User: The target is a RelE/ParE family toxin from a type II toxin-antitoxin system of Nitrobacteraceae. Its site combines acid-rich helices with neighbouring strands, and the binder is a nanobody.

Target: MQLRYSRYVRSDLDTIWDTIAPHGVFTADAWLDKIEARFAQLLQFPYSAPIHSEIAANARALVVERWLVIYSVTSDSVDIIRVVDGARDLSRLDLPTD

Starting nanobody: QVKLEESGGGSVQTGGSLRLTCAASGRTSSIRSTGWFRQAPGKEREFVSGIQKILGLTGYADSVKGRFTISRDNAKNTVDLQMNSLKPEDTAIYYCAAGRRYSSDWEESDFVYWGQGTQVTVSS

Backbone model:
């Protein structure tokens, strides 16, 4: 079982860092560390977060305080799709075409 | 708050190999991209290779693809550059650099921490 990341995840994580860093660089680093640690947790417990079919078929969303880690599980991977603010309109998210 | 130290430089003949190591200390959790840059005498500093912390992306300059391999050891907080089939044009000072963001284009401006550099000399 391996982690895979959509093409949006790097930009999502940088956006989160950029949002927090004006209020404290150490706070921004700490939150990204927390979010990134949850990716490893999903390898261990891939079905621990509920299905959110309103986002996409077989999509799951893990809550990390104010953020959502949107992911899916295949036979050999946990695919991290997006990392977004939980207040965002999830019906408008760009998703990978594949 | 991040200190980078390069090691493993030296002199080698054409066709030889060297392994560079970049050791990071301090607030290393804030490093999301690590790269190797090099500067030959009289030339601008150029990107050689880079690696991202958790996204698995690696990058290589066209001039080193197939000859150099970058790898990361999270437990030791090190990033290694294995340099094989070395050529005289690889002669340069090699710098380790680190950034707090997941840069996709390996732009020098995204790297905010820099080591002092290690000399690599490849003789004919």
């Amino acid at each position: 079982m391996q982690l895979r990341y959509s093409r949006y995840v790097r930009s999502d994580l940088d956006t989160i860092w950029d949002t927090i860093a004006p209020h404290g660089v150490f706070t921004a680093d700490a939150w990204l560390d927390k979010i990134e640690a949850r990716f490893a947790q999903l390898l261990q417990f891939p079905y621990s977060a509920p299905i959110h079919s309103e986002i996409a078929a077989n999509a799951r969303a893990l809550v990390v305080e104010r953020w959502l880690v949107i992911y899916s599980v295949t036979s050999d991977s946990v695919d991290i799709i997006r990392v977004v603010d939980g207040a965002r309109d999830l019906s408008r998210l760009d998703l990978p075409t594949d | 708050q991040v200190k980078l130290e390069e090691s493993g430089g030296g002199s080698v003949q054409t066709g030889g190999s060297l392994r560079l190591t970049c050791a990071a200390s301090g607030r290393t959790s804030s490093i999301r991209s690590t790269g190797w840059f090099r500067q030959a005498p009289g030339k601008e500093r150029e990107f050689v290779s880079g690696i991202q912390k958790i996204l698995g992306l690696t990058g290589y300059a066209d001039s080193v693809k197939g000859r150099f391999t970058i790898s990361r050891d999270n437990a030791k907080n090190t990033v290694d550059l294995q340099m094989n089939s070395l050529k005289p044009e690889d002669t340069a000072i090699y710098y380790c650099a680190a950034g707090r963001r997941y840069s996709s284009d390996w732009e020098e401006s995204d790297f905010v921490y820099w080591g002092q550099g290690t000399q690599v000399t490849v003789s004919s």

How do they meet?

Advisor: Every structure and binding outcome here comes from prediction, and nothing is measured. Numbering is sequential along each chain, without an antibody scheme.

The binder's CDR1 arginines face target Asp29, Asp33 and Glu36. CDR2 reaches target Tyr5, Arg10, Glu36 and Phe39, while CDR3 lies along the target helix spanning Arg10 to Asp18.

User: With that as the parent sequence, what do R101K and Y102K in CDR3 do?

Advisor: They give a much poorer predicted binder. In the parent, Arg101 forms salt bridges with target Asp14 and Asp18, while Tyr102 rests against target Arg10 and Leu13 and hydrogen-bonds to Glu36. The variant cannot be placed reliably, so neither lysine can be blamed alone.

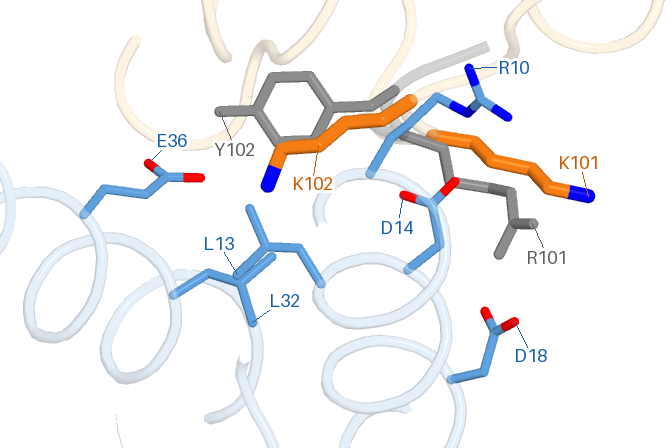
R101K and Y102K overlaid on the parent pose near target Asp14, Asp18 and Glu36, with old side chains gray, new ones orange and target residues blue. These views use one predicted model apiece and draw its polar contacts as dashes; the text goes by what most predictions agree on, which may be fewer bonds.

User: What about R27F in CDR1?

Advisor: Predicted affinity is essentially unchanged, and the parent sequence stays. Arg27's salt bridge to target Asp29 disappears and phenylalanine finds no lasting partner, suggesting that this bridge is dispensable.

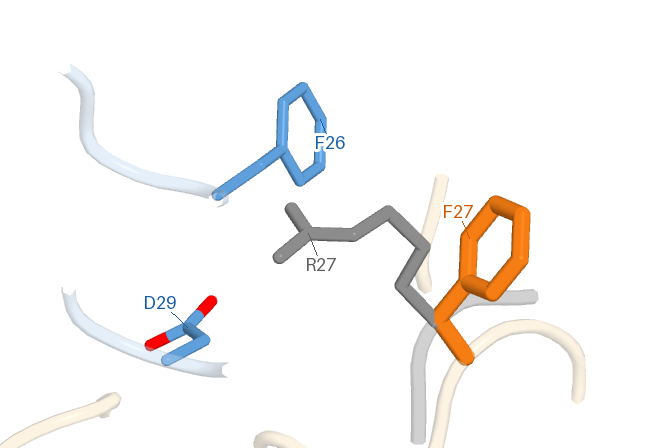
R27F beside target Phe26 and Asp29.

User: And Q52A with I54L in CDR2?

Advisor: This is a better predicted binder and becomes the parent sequence. Gln52 only grazes target Arg10, and alanine has no stable contact. Leu54 keeps target Phe39 while trading Glu36 for Tyr5. Leucine may fit that aromatic patch better, though this step cannot separate the substitutions.

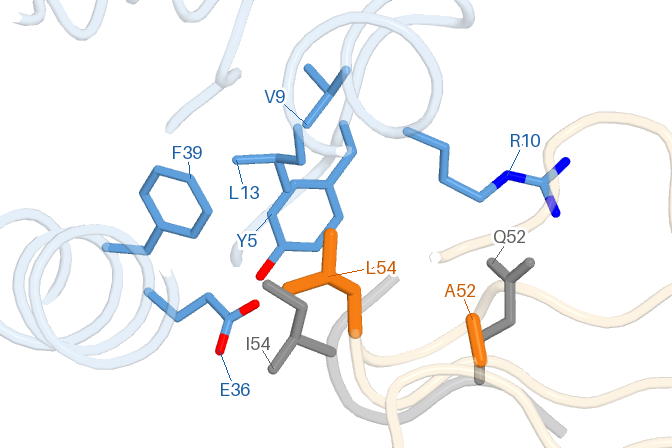
Q52A and I54L near target Tyr5, Arg10, Glu36 and Phe39.

User: What follows from L57R in CDR2 and R100Y in CDR3?

Advisor: Together they are expected to enhance affinity, and both are carried forward. Tyr100 gives up arginine's contacts with target Val25 and Asp29 but stays against Trp17, a plausible partner for an aromatic ring. Arg57, like leucine, lies against target Arg10, now with like charges close together. Either substitution could account for the gain.

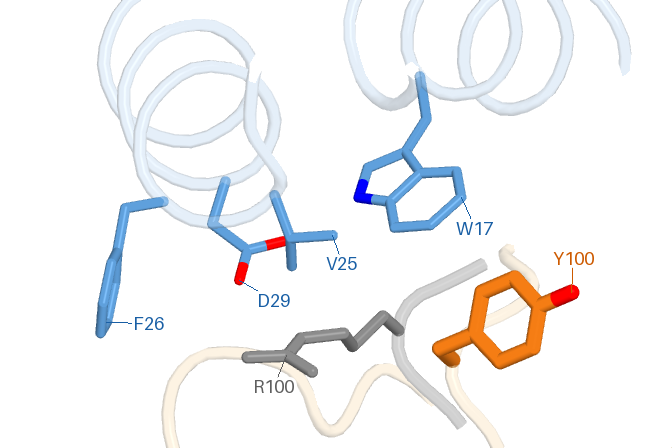
R100Y near target Trp17, Val25 and Asp29.

User: How does S30L in CDR1 fare?

Advisor: It is expected to reduce affinity sharply and is dropped. Ser30 merely brushes target Asp29, whereas leucine presses against it. Covering a carboxylate with a nonpolar group may cost it favorable hydration.

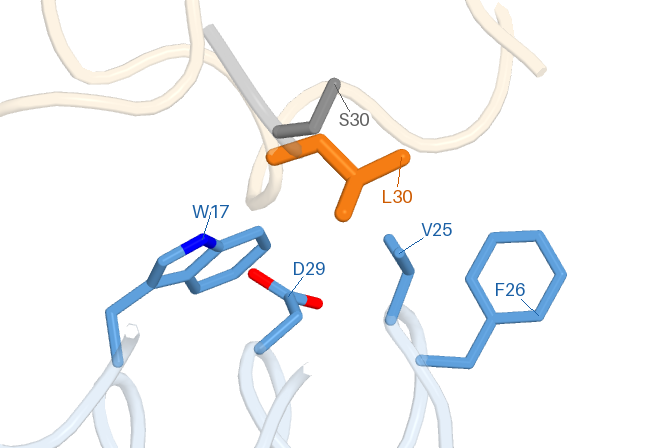
S30L near target Trp17, Phe26 and Asp29.

User: Suppose R57L is combined with S103K in CDR3?

Advisor: A much weaker binder is expected, so the parent sequence stands. Leu57 still touches target Arg10. Lys103 keeps the backbone hydrogen bond to target Asp14 but loses serine's side-chain bond, and binder Arg101 loses its bridge to that aspartate. Disturbing this network may contribute.

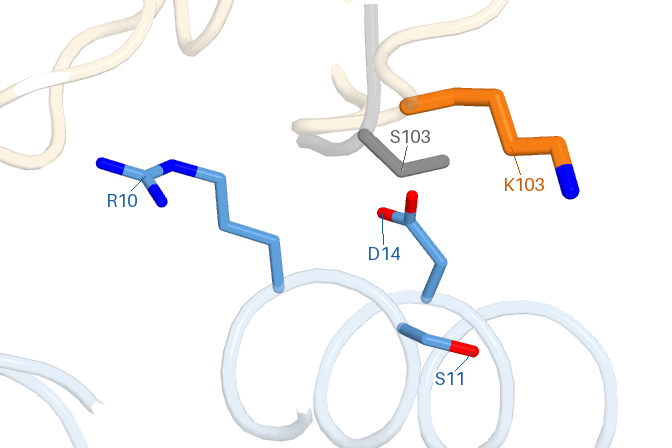
S103K beside target Arg10, Ser11 and Asp14.

User: What does reverting with L54I alone do?

Advisor: The result is a poorer predicted binder, and Leu54 stays. Leucine contacts target Tyr5 and Leu13 here, while isoleucine shifts to Glu36 and Phe39. Since the side chains are isomers, the position of the branch probably matters.

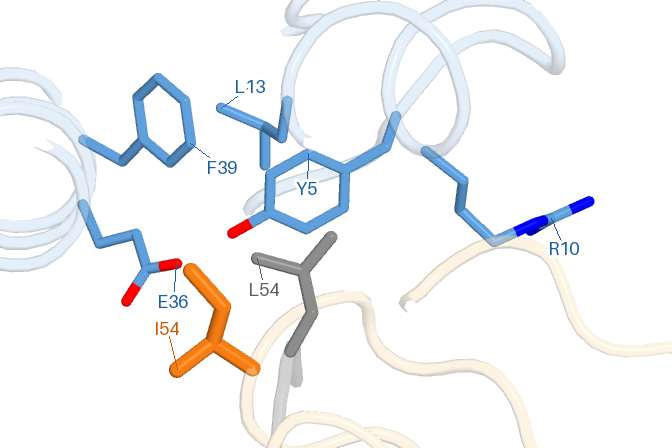
L54I among target Tyr5, Leu13, Glu36 and Phe39.

User: And reversing a charge with R57E?

Advisor: That is expected to reduce affinity, so Arg57 remains. Glutamate replaces the like-charge pairing with a salt bridge to target Arg10, so the local contacts do not explain the result. Elsewhere, binder Tyr102 and Ser103 lose some contact with target Asp14, which might outweigh the bridge.

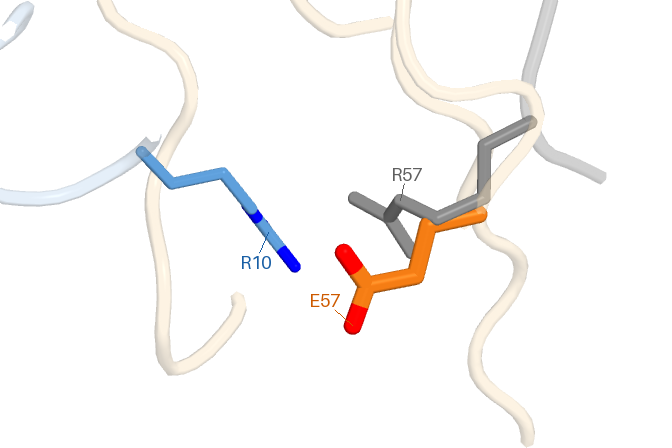
R57E next to target Arg10.

User: What happens with Y102W?

Advisor: The variant is expected to be a far weaker binder and is set aside. Tyr102 nestles among target Arg10, Leu13, Asp14 and Leu32 and hydrogen-bonds to Glu36. Tryptophan yields no dependable pose, perhaps because it is bulkier and lacks the hydroxyl.

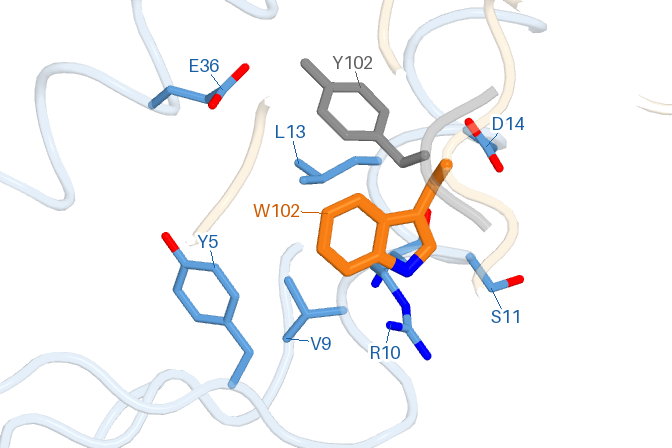
Y102W overlaid on the parent pose near target Arg10, Leu13, Asp14 and Glu36.

User: How about L54M and L55F in CDR2?

Advisor: This pair makes a much poorer predicted binder and is not kept. Met54 retains target Tyr5 but exchanges Leu13 for Glu36 and Phe39. Binder position 55 spreads from target Tyr5 onto Val9, Arg10 and Leu13. Meanwhile, binder Tyr102 loses packing against target Asp14 and Leu32, so the new contacts may come at CDR3's expense.

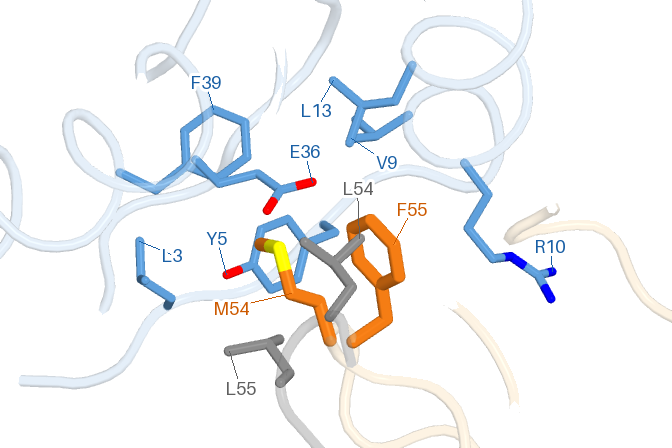
L54M and L55F near target Tyr5, Val9, Leu13 and Phe39.

User: What do S30D and R101Y give?

Advisor: They are expected to reduce affinity greatly, leaving the parent sequence in place. No trustworthy pose emerges. Tyrosine cannot reproduce Arg101's salt bridges to target Asp14 and Asp18, and binder Asp30 could repel target Asp29.

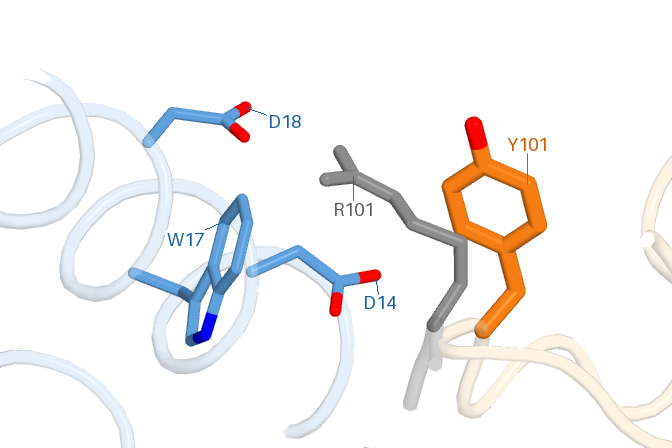
R101Y overlaid on the parent pose beside target Asp14, Trp17 and Asp18.

User: And R32Y in CDR1 with Y102F?

Advisor: This is a far poorer predicted binder, and neither substitution is retained. Its placement is uncertain. It lacks both the Arg32 charge that pairs with target Asp29 and the Tyr102 hydroxyl available to target Glu36, and either loss could matter.

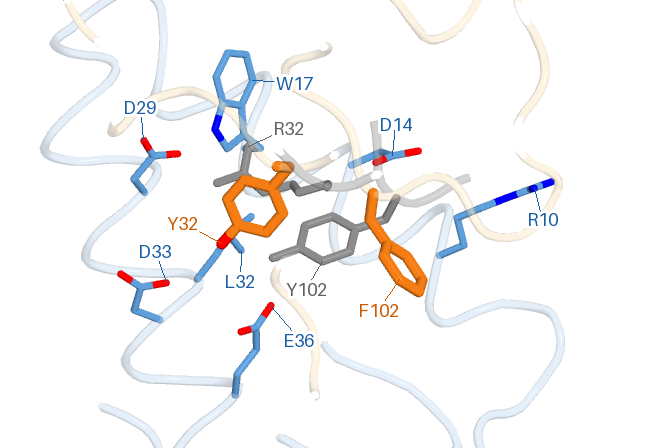
R32Y and Y102F with target Asp14, Asp29 and Glu36.

User: What comes of R101F with Y102T?

Advisor: A much weaker binder is predicted, and the parent sequence holds. The nanobody adopts a different pose. Phe101 meets target Tyr5, Val9 and Leu13 instead of the aspartates, while Thr102 hydrogen-bonds to target Glu36 without tyrosine's broad packing. The original pair probably helps set the orientation.

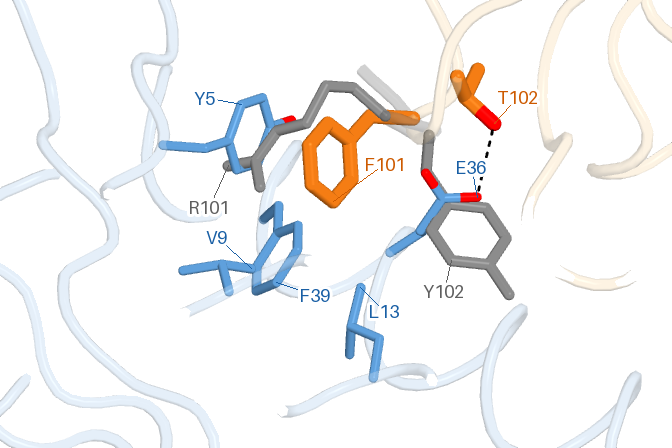
R101F and Y102T near target Tyr5, Leu13 and Glu36, with the old binder overlaid on the new pose.

User: What about R27I and Y102L?

Advisor: Expected affinity falls steeply, so both are discarded. Arg27 now contacts target Phe26 and Asp29 in the parent, but the variant has no reliable pose to compare. Since replacing Arg27 is tolerated in an earlier step, losing Tyr102's ring and hydroxyl is the likelier cause.

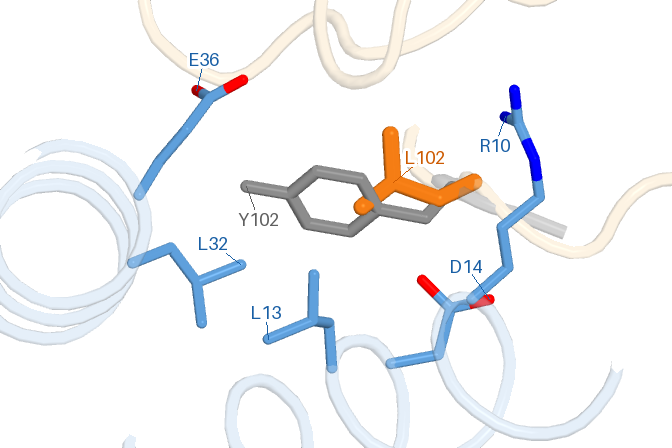
Y102L among target Arg10, Leu13, Leu32 and Glu36.

User: How do R57Y and Y100T compare with the parent?

Advisor: They produce a much poorer predicted binder and are not adopted. Tyr57 stays against target Arg10 and adds hydrogen bonds to the backbone of Tyr5 and Ser6. Thr100 still touches target Trp17, though with a smaller side chain. Binder Leu55 and Tyr102 lose packing, which may offset the new bonds.

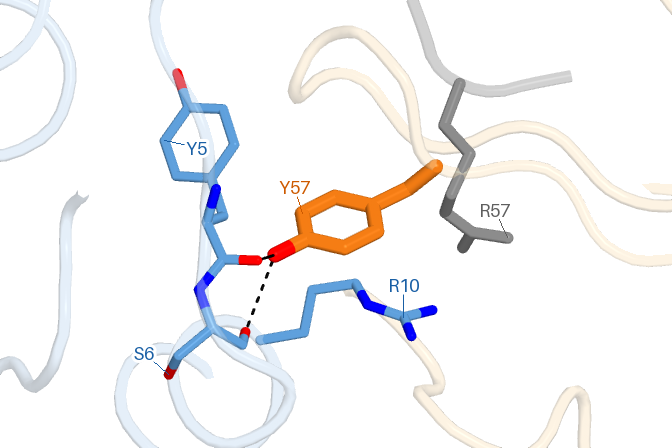
R57Y beside target Tyr5, Ser6 and Arg10.

User: What does L55F do by itself?

Advisor: It is expected to enhance affinity and joins the parent sequence. Leucine contacts only target Tyr5, whereas phenylalanine also covers Leu3, Arg4 and Phe39, plausibly because a broad ring suits this largely hydrophobic patch. Binder Arg57 gains a hydrogen bond to target Tyr5, and binder Asp105 a salt bridge to target Arg10. The earlier loss with L54M therefore seems to stem from methionine or the combination.

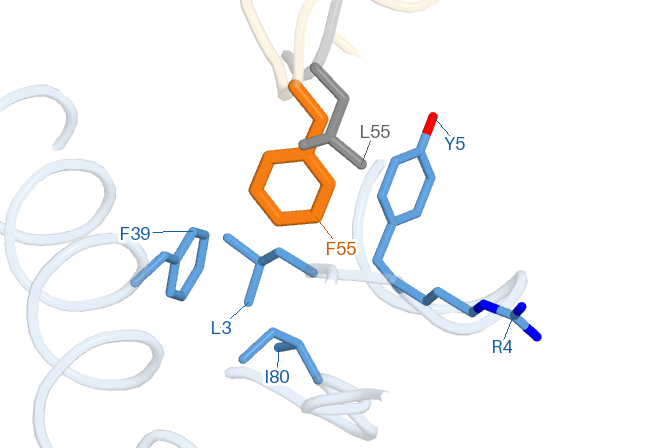
L55F near target Leu3, Arg4, Tyr5 and Phe39.

User: And F55L together with R57I?

Advisor: That variant is expected to be a much weaker binder, so Phe55 and Arg57 stay. Leu55 only skims target Tyr5, giving up the ring's wider coverage. Ile57 lies against target Tyr5 and Arg10 but cannot supply arginine's hydrogen bond. Both losses may count.

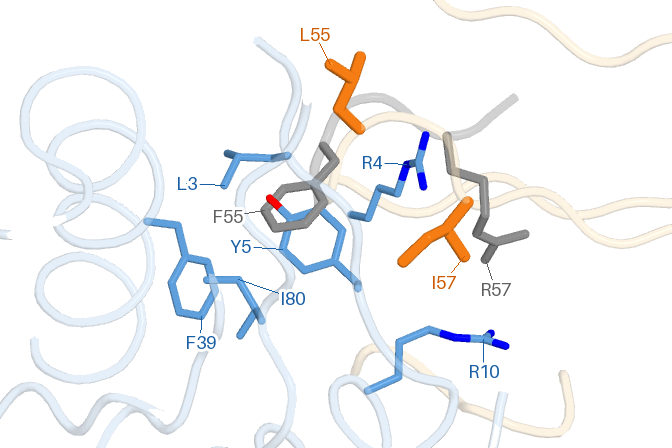
F55L and R57I near target Leu3, Tyr5, Arg10 and Phe39.

User: What about R57G with D105E in CDR3?

Advisor: These are expected to reduce affinity substantially and are not carried forward. Neither new residue holds a lasting contact, so the hydrogen bond to target Tyr5 and the salt bridge to target Arg10 vanish. Glycine has no side chain to offer, and glutamate's extra length may misplace its charge.

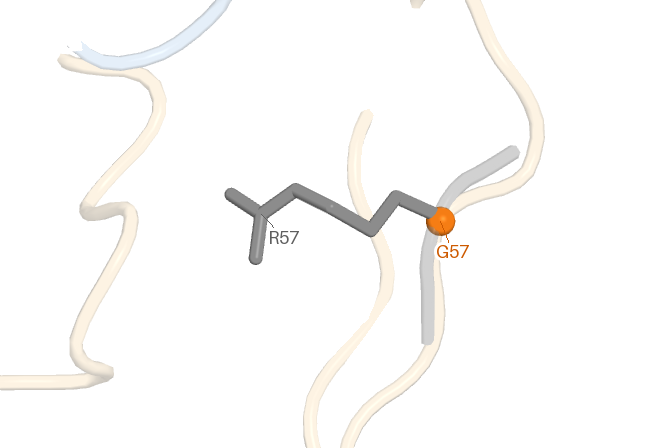
R57G with the old binder overlaid on the new pose and no target residue near enough to draw.

User: Which design is best overall?

Advisor: The one carrying Q52A, I54L, L55F, L57R and R100Y. It is a far better predicted binder than the start, with a confidently modelled interface.

Final nanobody: QVKLEESGGGSVQTGGSLRLTCAASGRTSSIRSTGWFRQAPGKEREFVSGIAKLFGRTGYADSVKGRFTISRDNAKNTVDLQMNSLKPEDTAIYYCAAGYRYSSDWEESDFVYWGQGTQVTVSS

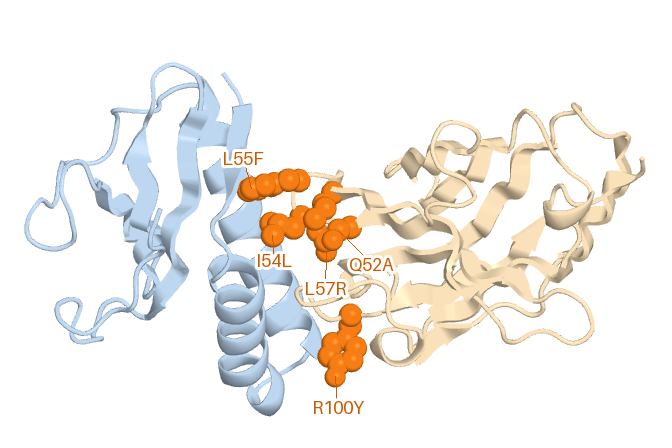
The final complex, with the target pale blue, the binder pale orange and side chains that differ from the start as orange spheres.

User: So what does this target want from a binder?

Advisor: In CDR3, the predictions favor Tyr102, with its ring against target Leu13 and Leu32 and a hydrogen bond to Glu36. Around it, they favor positive Arg101 facing target Asp14 and Asp18, small polar Ser103 at target Asp14, aromatic Tyr100 on target Trp17, and acidic Asp105 at target Arg10, although these preferences rest on paired substitutions.

In CDR2, they favor hydrophobic Leu54 and Phe55 over target Tyr5 and Phe39, with Arg57 alongside despite the nearby like charge. Binder Arg32 and Lys53 complement the target's acidic stretch from Asp29 to Glu36.

They argue against replacing binder Tyr102, and against leucine at position 30, isoleucine at 54 or glutamate at 57. New contacts that loosen CDR3's fit around target Asp14 also appear best avoided.